# A minibinder on the surface of a Sphingomonas response regulator

The binder in this study covers a largely nonpolar surface of a Sphingomonas response regulator, where one face of a helix lies beside an exposed loop. The target chain, which may be a single domain of the full protein, is: MRNGYGNTILVVDDEERIRSIIGEHLDECGFKTVLACNGDDALLLVKKCPEIDLIITDVKMPGILNGFDFIESALASRPTLRTIIMSGFTDEAETRRHVAQRFLIKPFTMSYLENEVYGLLEIDS

The starting design is a minibinder of 72 residues: MSERERFRQSGLLTVPGQEEMPPLKIARIFQEALRSGRIDREAYKMLLRIVLAEMDPSDPDYQEILRALRAQ

All structures and binding outcomes here come from prediction, and none has been measured.

At the outset, binder residues 12 to 15 form a loop that runs along target Lys106 to Met110 and reaches Ile18 and Ile22 on the target helix. Binder Phe30, Ala33, Ile39 and Leu47 gather around target Pro107, while binder Arg38 hydrogen-bonds to the nearby backbone. Each mutant is compared with the baseline, the best design up to that point.

## The two binder loops

Val15Ile in the binder, when compared with the baseline, produces equivalent predicted binding. The valine rests against target Lys106, whereas the isoleucine finds no lasting partner. That contact therefore appears to contribute little, and the baseline keeps its valine.

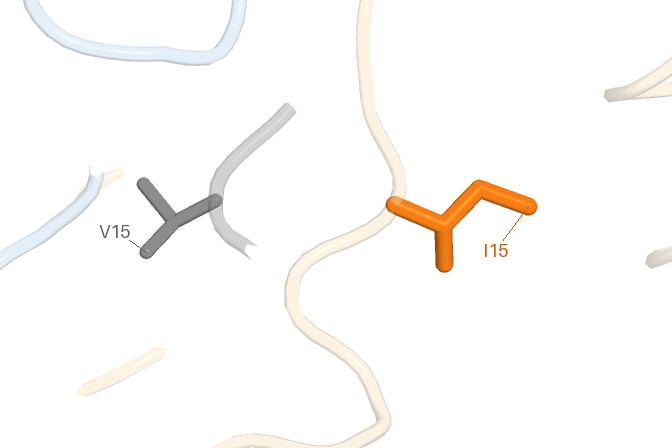
Val15Ile, with the old binder laid onto the new pose; close-ups show old side chains in gray, new ones in orange and target residues in blue, though none is near enough to draw here. These views use one predicted model apiece and draw its polar contacts as dashes; the text goes by what most predictions agree on, which may be fewer bonds.

With Thr14Lys/Gly37Met/Arg38Tyr, the modelled complex seems far more loosely bound. In the baseline, binder Thr14 lies on target Pro107, Gly37 grazes Tyr112, and Arg38 hydrogen-bonds to the backbone of Ile105 and Pro107. The mutant cannot be placed reliably, so its contacts are unknown. Losing the arginine's bonds is a plausible cause, but three simultaneous changes leave the blame unassigned.

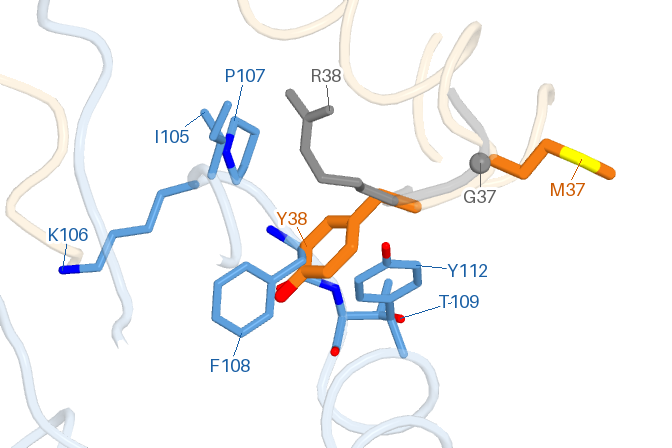
Arg38Tyr and Gly37Met laid onto the baseline pose, beside target Ile105 to Thr109 and Tyr112.

Introduce Leu13Val/Val15Glu/Phe30Arg and what you get is a steep decline in predicted binding. Again no trustworthy pose emerges. Binder Leu13 normally fills a hydrophobic patch made of target Ile18, Ile22, Phe108 and Met110, and Phe30 covers Pro107. The mutant shortens the first and puts a charge in place of the second, either of which could be costly. It also places a glutamate at the Lys106 contact, with no separable effect.

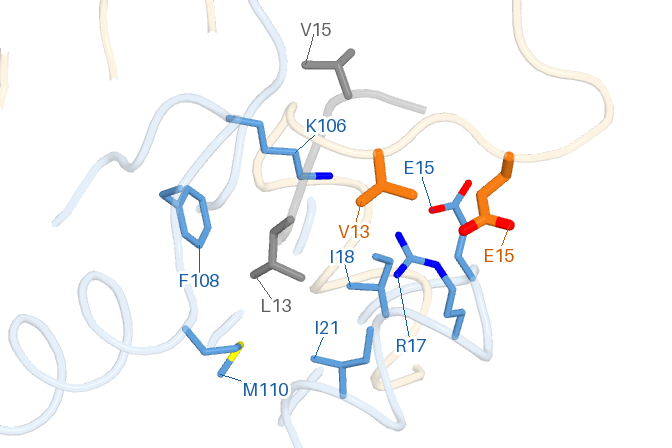
Leu13Val and Val15Glu laid onto the baseline pose, near target Ile18, Ile21, Lys106, Phe108 and Met110.

In silico, Leu13Phe/Glu20Asn should raise affinity for the target. Binder Phe13 keeps the leucine's contacts and its backbone hydrogen bond with target Phe108, and adds packing on Thr109. Binder residue 20 has no steady target contact in either form. Fuller coverage of the patch by the larger ring is the likelier explanation, although the two changes are not tested apart. Both enter the baseline.

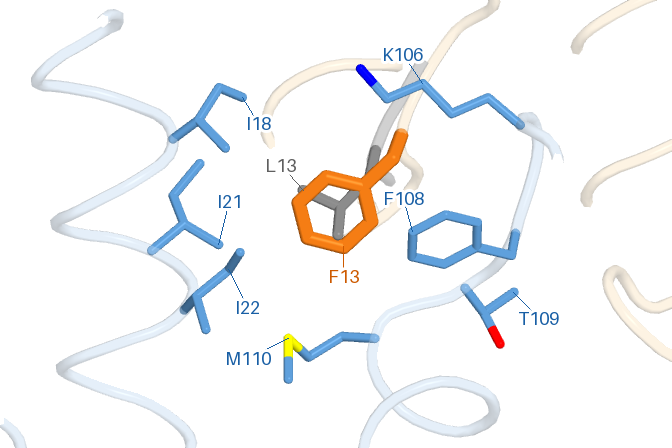
Leu13Phe among target Ile18, Ile21, Ile22, Phe108, Thr109 and Met110.

## The helices around target Pro107

For Phe30Leu/Leu47Tyr, the model expects binding to fall sharply. Both original binder residues pack against target Pro107. Leu30 only brushes it, and Tyr47 makes no consistent contact with the target. A proline ring offers a small nonpolar surface, and thinning its cover from two binder helices at once probably explains the loss.

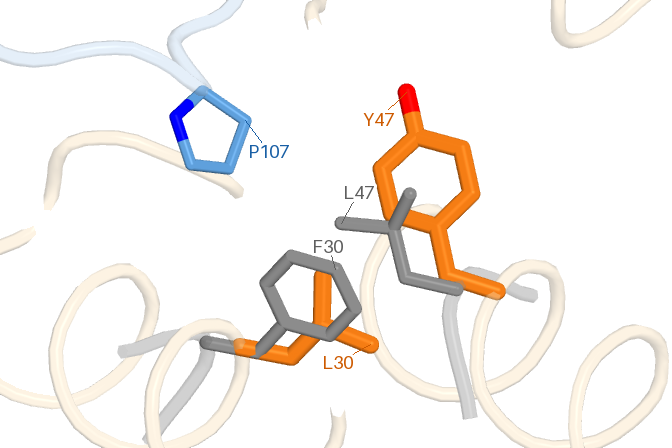
Phe30Leu and Leu47Tyr around target Pro107.

## The hydrophobic patch and its backbone edge

Leu12Ile, set against the baseline, produces about the same predicted binding. The leucine's packing on target Thr109 gives way to glancing contacts with Phe108 and Thr109. Elsewhere, binder Phe13 picks up target Ile21 and binder Val15 picks up Gly88. These small gains and losses may cancel, and the change is not retained.

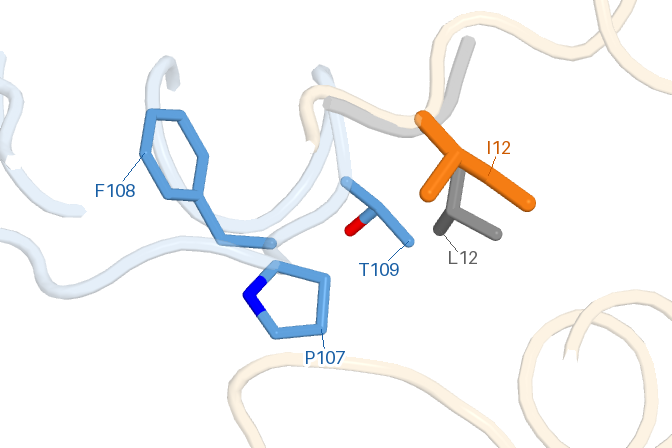
Leu12Ile beside target Pro107, Phe108 and Thr109.

With Leu12Ile/Phe13Ala/Thr14Val, the predicted complex seems more tightly bound. The pose shifts, and the binder loop redistributes its work. Val14, replacing a threonine that only skimmed target Lys106, now packs on Ile22, Lys106, Phe108 and Met110 and takes over the backbone hydrogen bond with Phe108. Ala13 is left touching Thr109, while Ile12 forms a backbone hydrogen bond with Met110. Binder Pro16 and Met21 also gain contacts with target Pro107 and Phe89, respectively.

In effect, the residue that occupies the patch has moved one place along the chain. Valine has the shape of threonine without the hydroxyl, which suits nonpolar surroundings, and both valine and isoleucine favor the extended backbone that such pairing requires. Leu12Ile alone was neutral, so the predicted gain appears to need one or both of its companions. All three changes are carried forward.

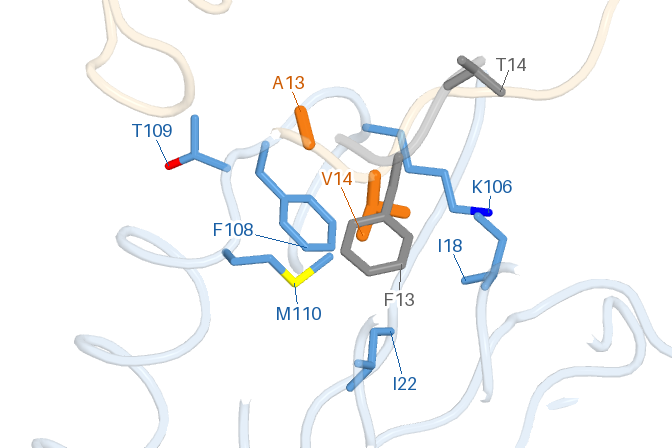
Phe13Ala and Thr14Val, with the old binder laid onto the new pose, against target Ile18, Ile22, Lys106 and Phe108 to Met110.

## Target Pro107 and the neighboring backbone

Introduce Phe30Leu alone and the prediction is a decline in binding. Firm packing on target Pro107 is reduced to a light touch. Aromatic faces pair well with proline, whose ring hydrogens can point toward their electron cloud, and leucine supplies neither that face nor the same reach. Phe30 stays.

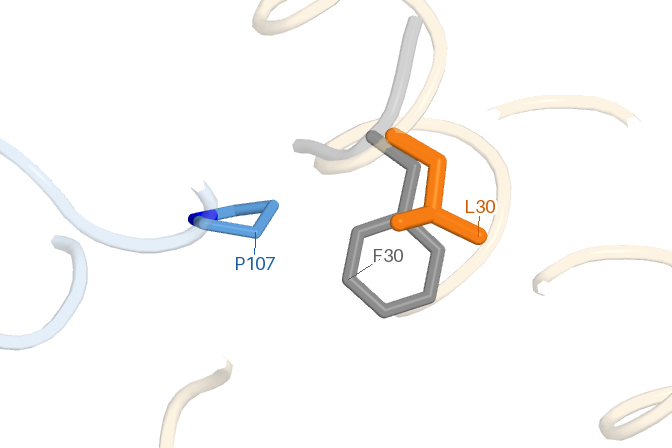
Phe30Leu next to target Pro107.

In silico, Arg38Tyr should greatly lower affinity for the target. Binder Arg38 has several roles: its side chain hydrogen-bonds to the backbone of target Ile105 and Pro107 and packs on Ile105, Phe108 and Tyr112, while its own backbone pairs with Thr109. With tyrosine, no dependable pose is found. A rigid ring with one hydroxyl presumably cannot replace a flexible chain ending in several hydrogen-bond donors. This change alone could account for the earlier triple mutant that contained it.

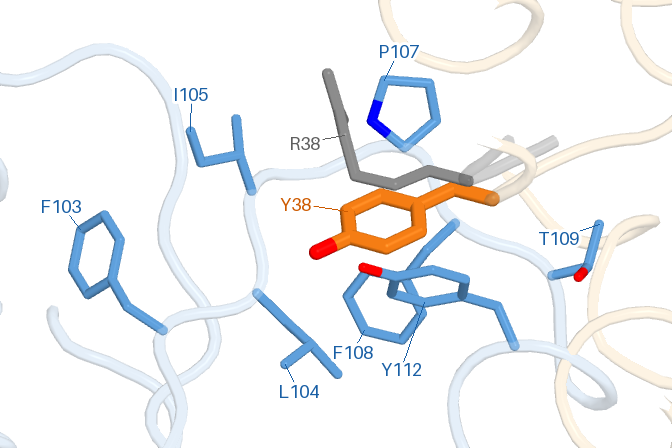
Arg38Tyr laid onto the baseline pose, near target Ile105, Pro107, Phe108, Thr109 and Tyr112.

For Arg38Gln, the model expects binding to fall. Glutamine preserves the hydrogen bonds to target Ile105, Pro107 and Thr109 and still lies against Phe108 and Tyr112, but it loses the packing on Ile105. Its amide can donate to backbone carbonyls, which may be why the pose survives. Being shorter and uncharged, it probably fills the site less well and bonds less strongly, so arginine is retained.

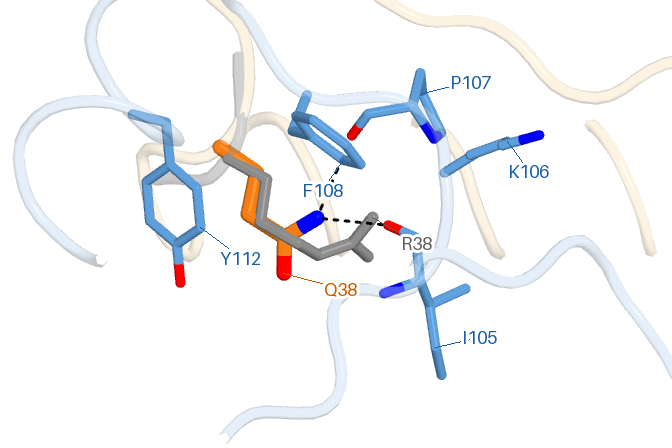
Arg38Gln with target Ile105 to Phe108 and Tyr112.

Arg38Leu/Ile39Val/Asp40Glu produces much looser predicted binding than the baseline. The binder's position becomes uncertain. Leucine has no side-chain donor for the target backbone, and valine trims binder Ile39, which packs on Pro107, Phe108 and Thr109. Binder Asp40 had only a marginal contact with Thr109. The loss of arginine is the leading suspect, though the other changes may add to it.

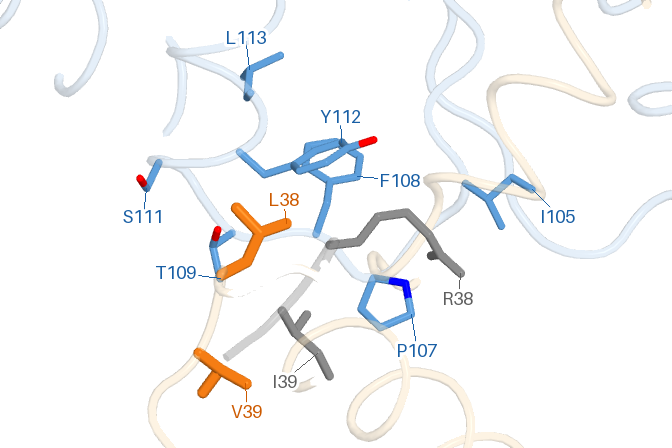
Arg38Leu and Ile39Val laid onto the baseline pose, near target Ile105, Pro107 to Thr109 and Tyr112.

With Arg38His, the complex is predicted to be far more loosely bound. No convincing arrangement is obtained. Histidine can donate a hydrogen bond, but its short, rigid side chain may be unable to reach the carbonyls of target Ile105 and Pro107. Set beside glutamine, it suggests that a donor needs length and flexibility here.

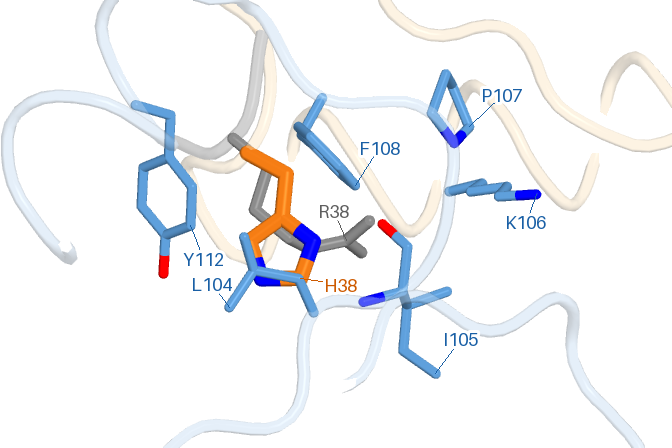
Arg38His near target Leu104 to Phe108 and Tyr112.

## The rim at target Arg17

Introduce Arg8Leu and the model shows an improvement in binding. Arg8, on the binder's first helix, makes only slight contact with target Arg17 and Ile21, whereas leucine packs against Arg17. The change likely removes repulsion between two positive charges and offers a nonpolar surface to the target arginine's hydrocarbon stem. Leu8 joins the baseline.

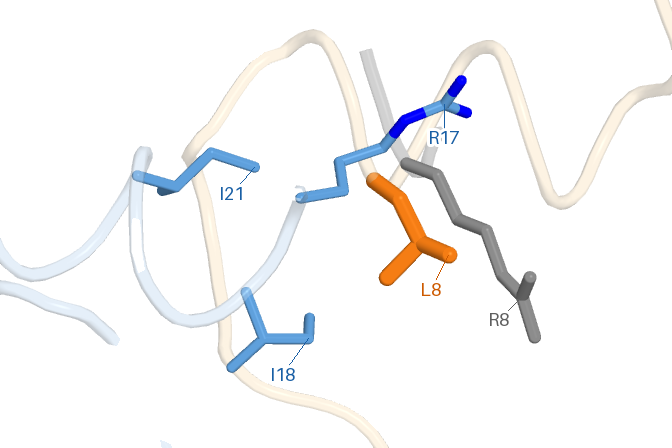
Arg8Leu facing target Arg17, Ile18 and Ile21.

## The target loop from Ile105 to Tyr112

In silico, Phe30Leu/Arg38Pro/Leu47Ile should lower affinity substantially. Binder Leu30 and Ile47 both pack on target Pro107, but binder Ala33 loses its contact there. Pro38 keeps a backbone bond with Thr109 and packing on Phe108 and Tyr112, yet forms none of the arginine's hydrogen bonds to Ile105 and Pro107. Those missing bonds probably matter, although Phe30Leu is also unfavorable by itself.

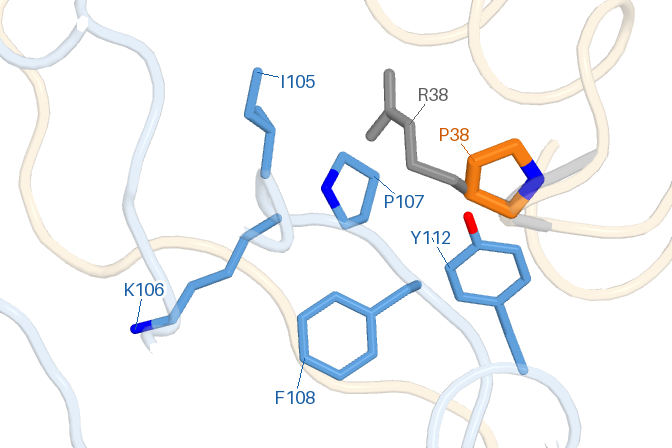
Arg38Pro against target Ile105 to Phe108 and Tyr112.

For Arg38Ile, the model expects binding to drop steeply. The mutant settles into no clear pose. Isoleucine is branched and entirely nonpolar, so it would leave the target carbonyls without a partner. Hydrophobic bulk appears to be no substitute for the arginine's hydrogen bonds.

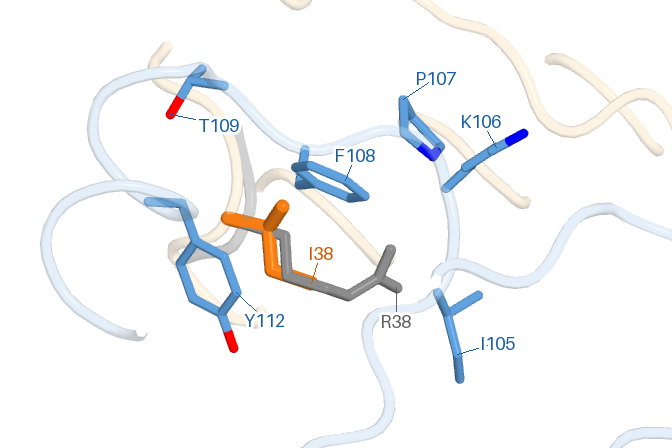
Arg38Ile laid onto the baseline pose, beside target Ile105 to Thr109 and Tyr112.

Phe30Tyr/Tyr44Phe/Ile50Ala, when compared with the baseline, produces tighter predicted binding. Binder Tyr30 packs on target Pro107 as phenylalanine did, preserving the aromatic face. Positions 44 and 50, on the binder's third helix, have no stable target contact before or after. The contacts do not explain the gain, and no single change can be credited. All three are kept.

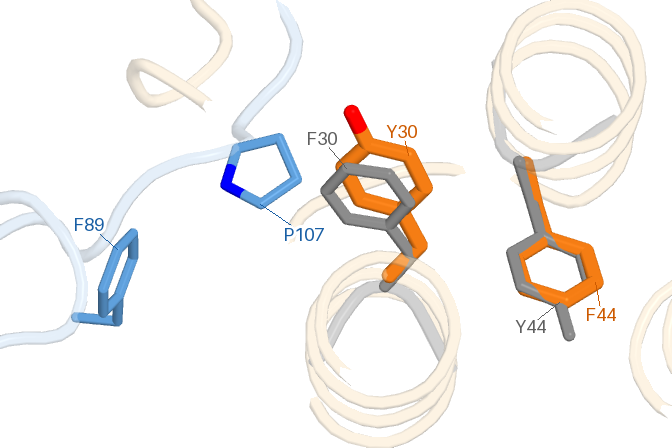
Phe30Tyr and Tyr44Phe, shown with target Phe89 and Pro107.

## The backbone pairing at target Met110

With Ile12Leu, the modelled complex seems more loosely bound. Both residues make the same backbone hydrogen bond with target Met110, so the contacts give no reason for the difference. Isoleucine's preference for an extended backbone may help in the shifted pose, which would fit the two being interchangeable before the shift. Ile12 remains.

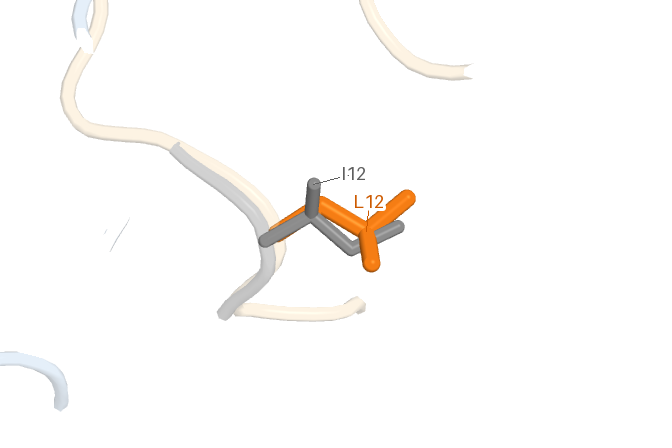
Ile12Leu, with no target residue close enough to be drawn.

## What the target asks of a binder

The best design overall is the baseline established by Phe30Tyr/Tyr44Phe/Ile50Ala. Its sequence is: MSERERFLQSGIAVVPGQENMPPLKIARIYQEALRSGRIDREAFKMLLRAVLAEMDPSDPDYQEILRALRAQ

It differs from the start by Arg8Leu/Leu12Ile/Leu13Ala/Thr14Val/Glu20Asn/Phe30Tyr/Tyr44Phe/Ile50Ala and is predicted to bind far better, through a confidently modelled interface. In this structure binder Glu5 forms a salt bridge with target Arg17, and Leu8 is no longer among the steady contacts.

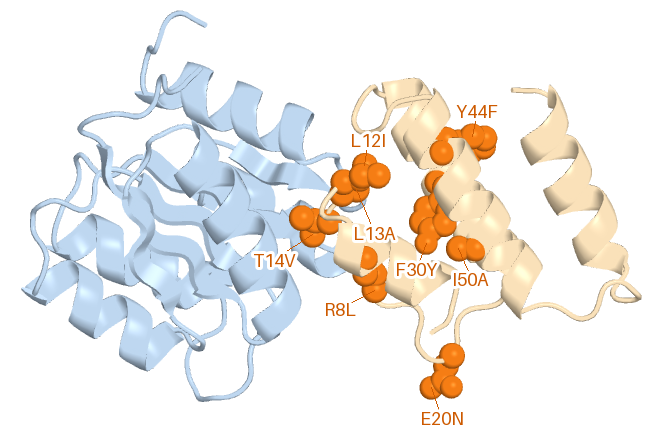
The whole final complex, with the target in pale blue, the binder in pale orange and the side chains that differ from the start as orange spheres.

The predictions favor, most consistently, arginine at binder position 38, donating hydrogen bonds to the backbone of target Ile105 and Pro107 while lying against Phe108 and Tyr112. Glutamine keeps the pose at a cost. Every mutant with an aromatic, aliphatic or proline residue there fares much worse.

Around target Pro107, they favor an aromatic ring at binder position 30, either phenylalanine or tyrosine, supported by the nonpolar Pro16, Ala33 and Ile39. Leucine at position 30 is best avoided.

The patch formed by target Ile18, Ile22, Phe108 and Met110 calls for a hydrophobic side chain on a loop that can also pair with the target backbone. The preferred arrangement has Val14 in the patch and bonded to Phe108, a small Ala13 beside it, and Ile12, rather than leucine, bonded to Met110. At the rim, binder Met21 covers target Phe89, and near target Arg17 the predictions favor a nonpolar or acidic neighbor over another positive charge.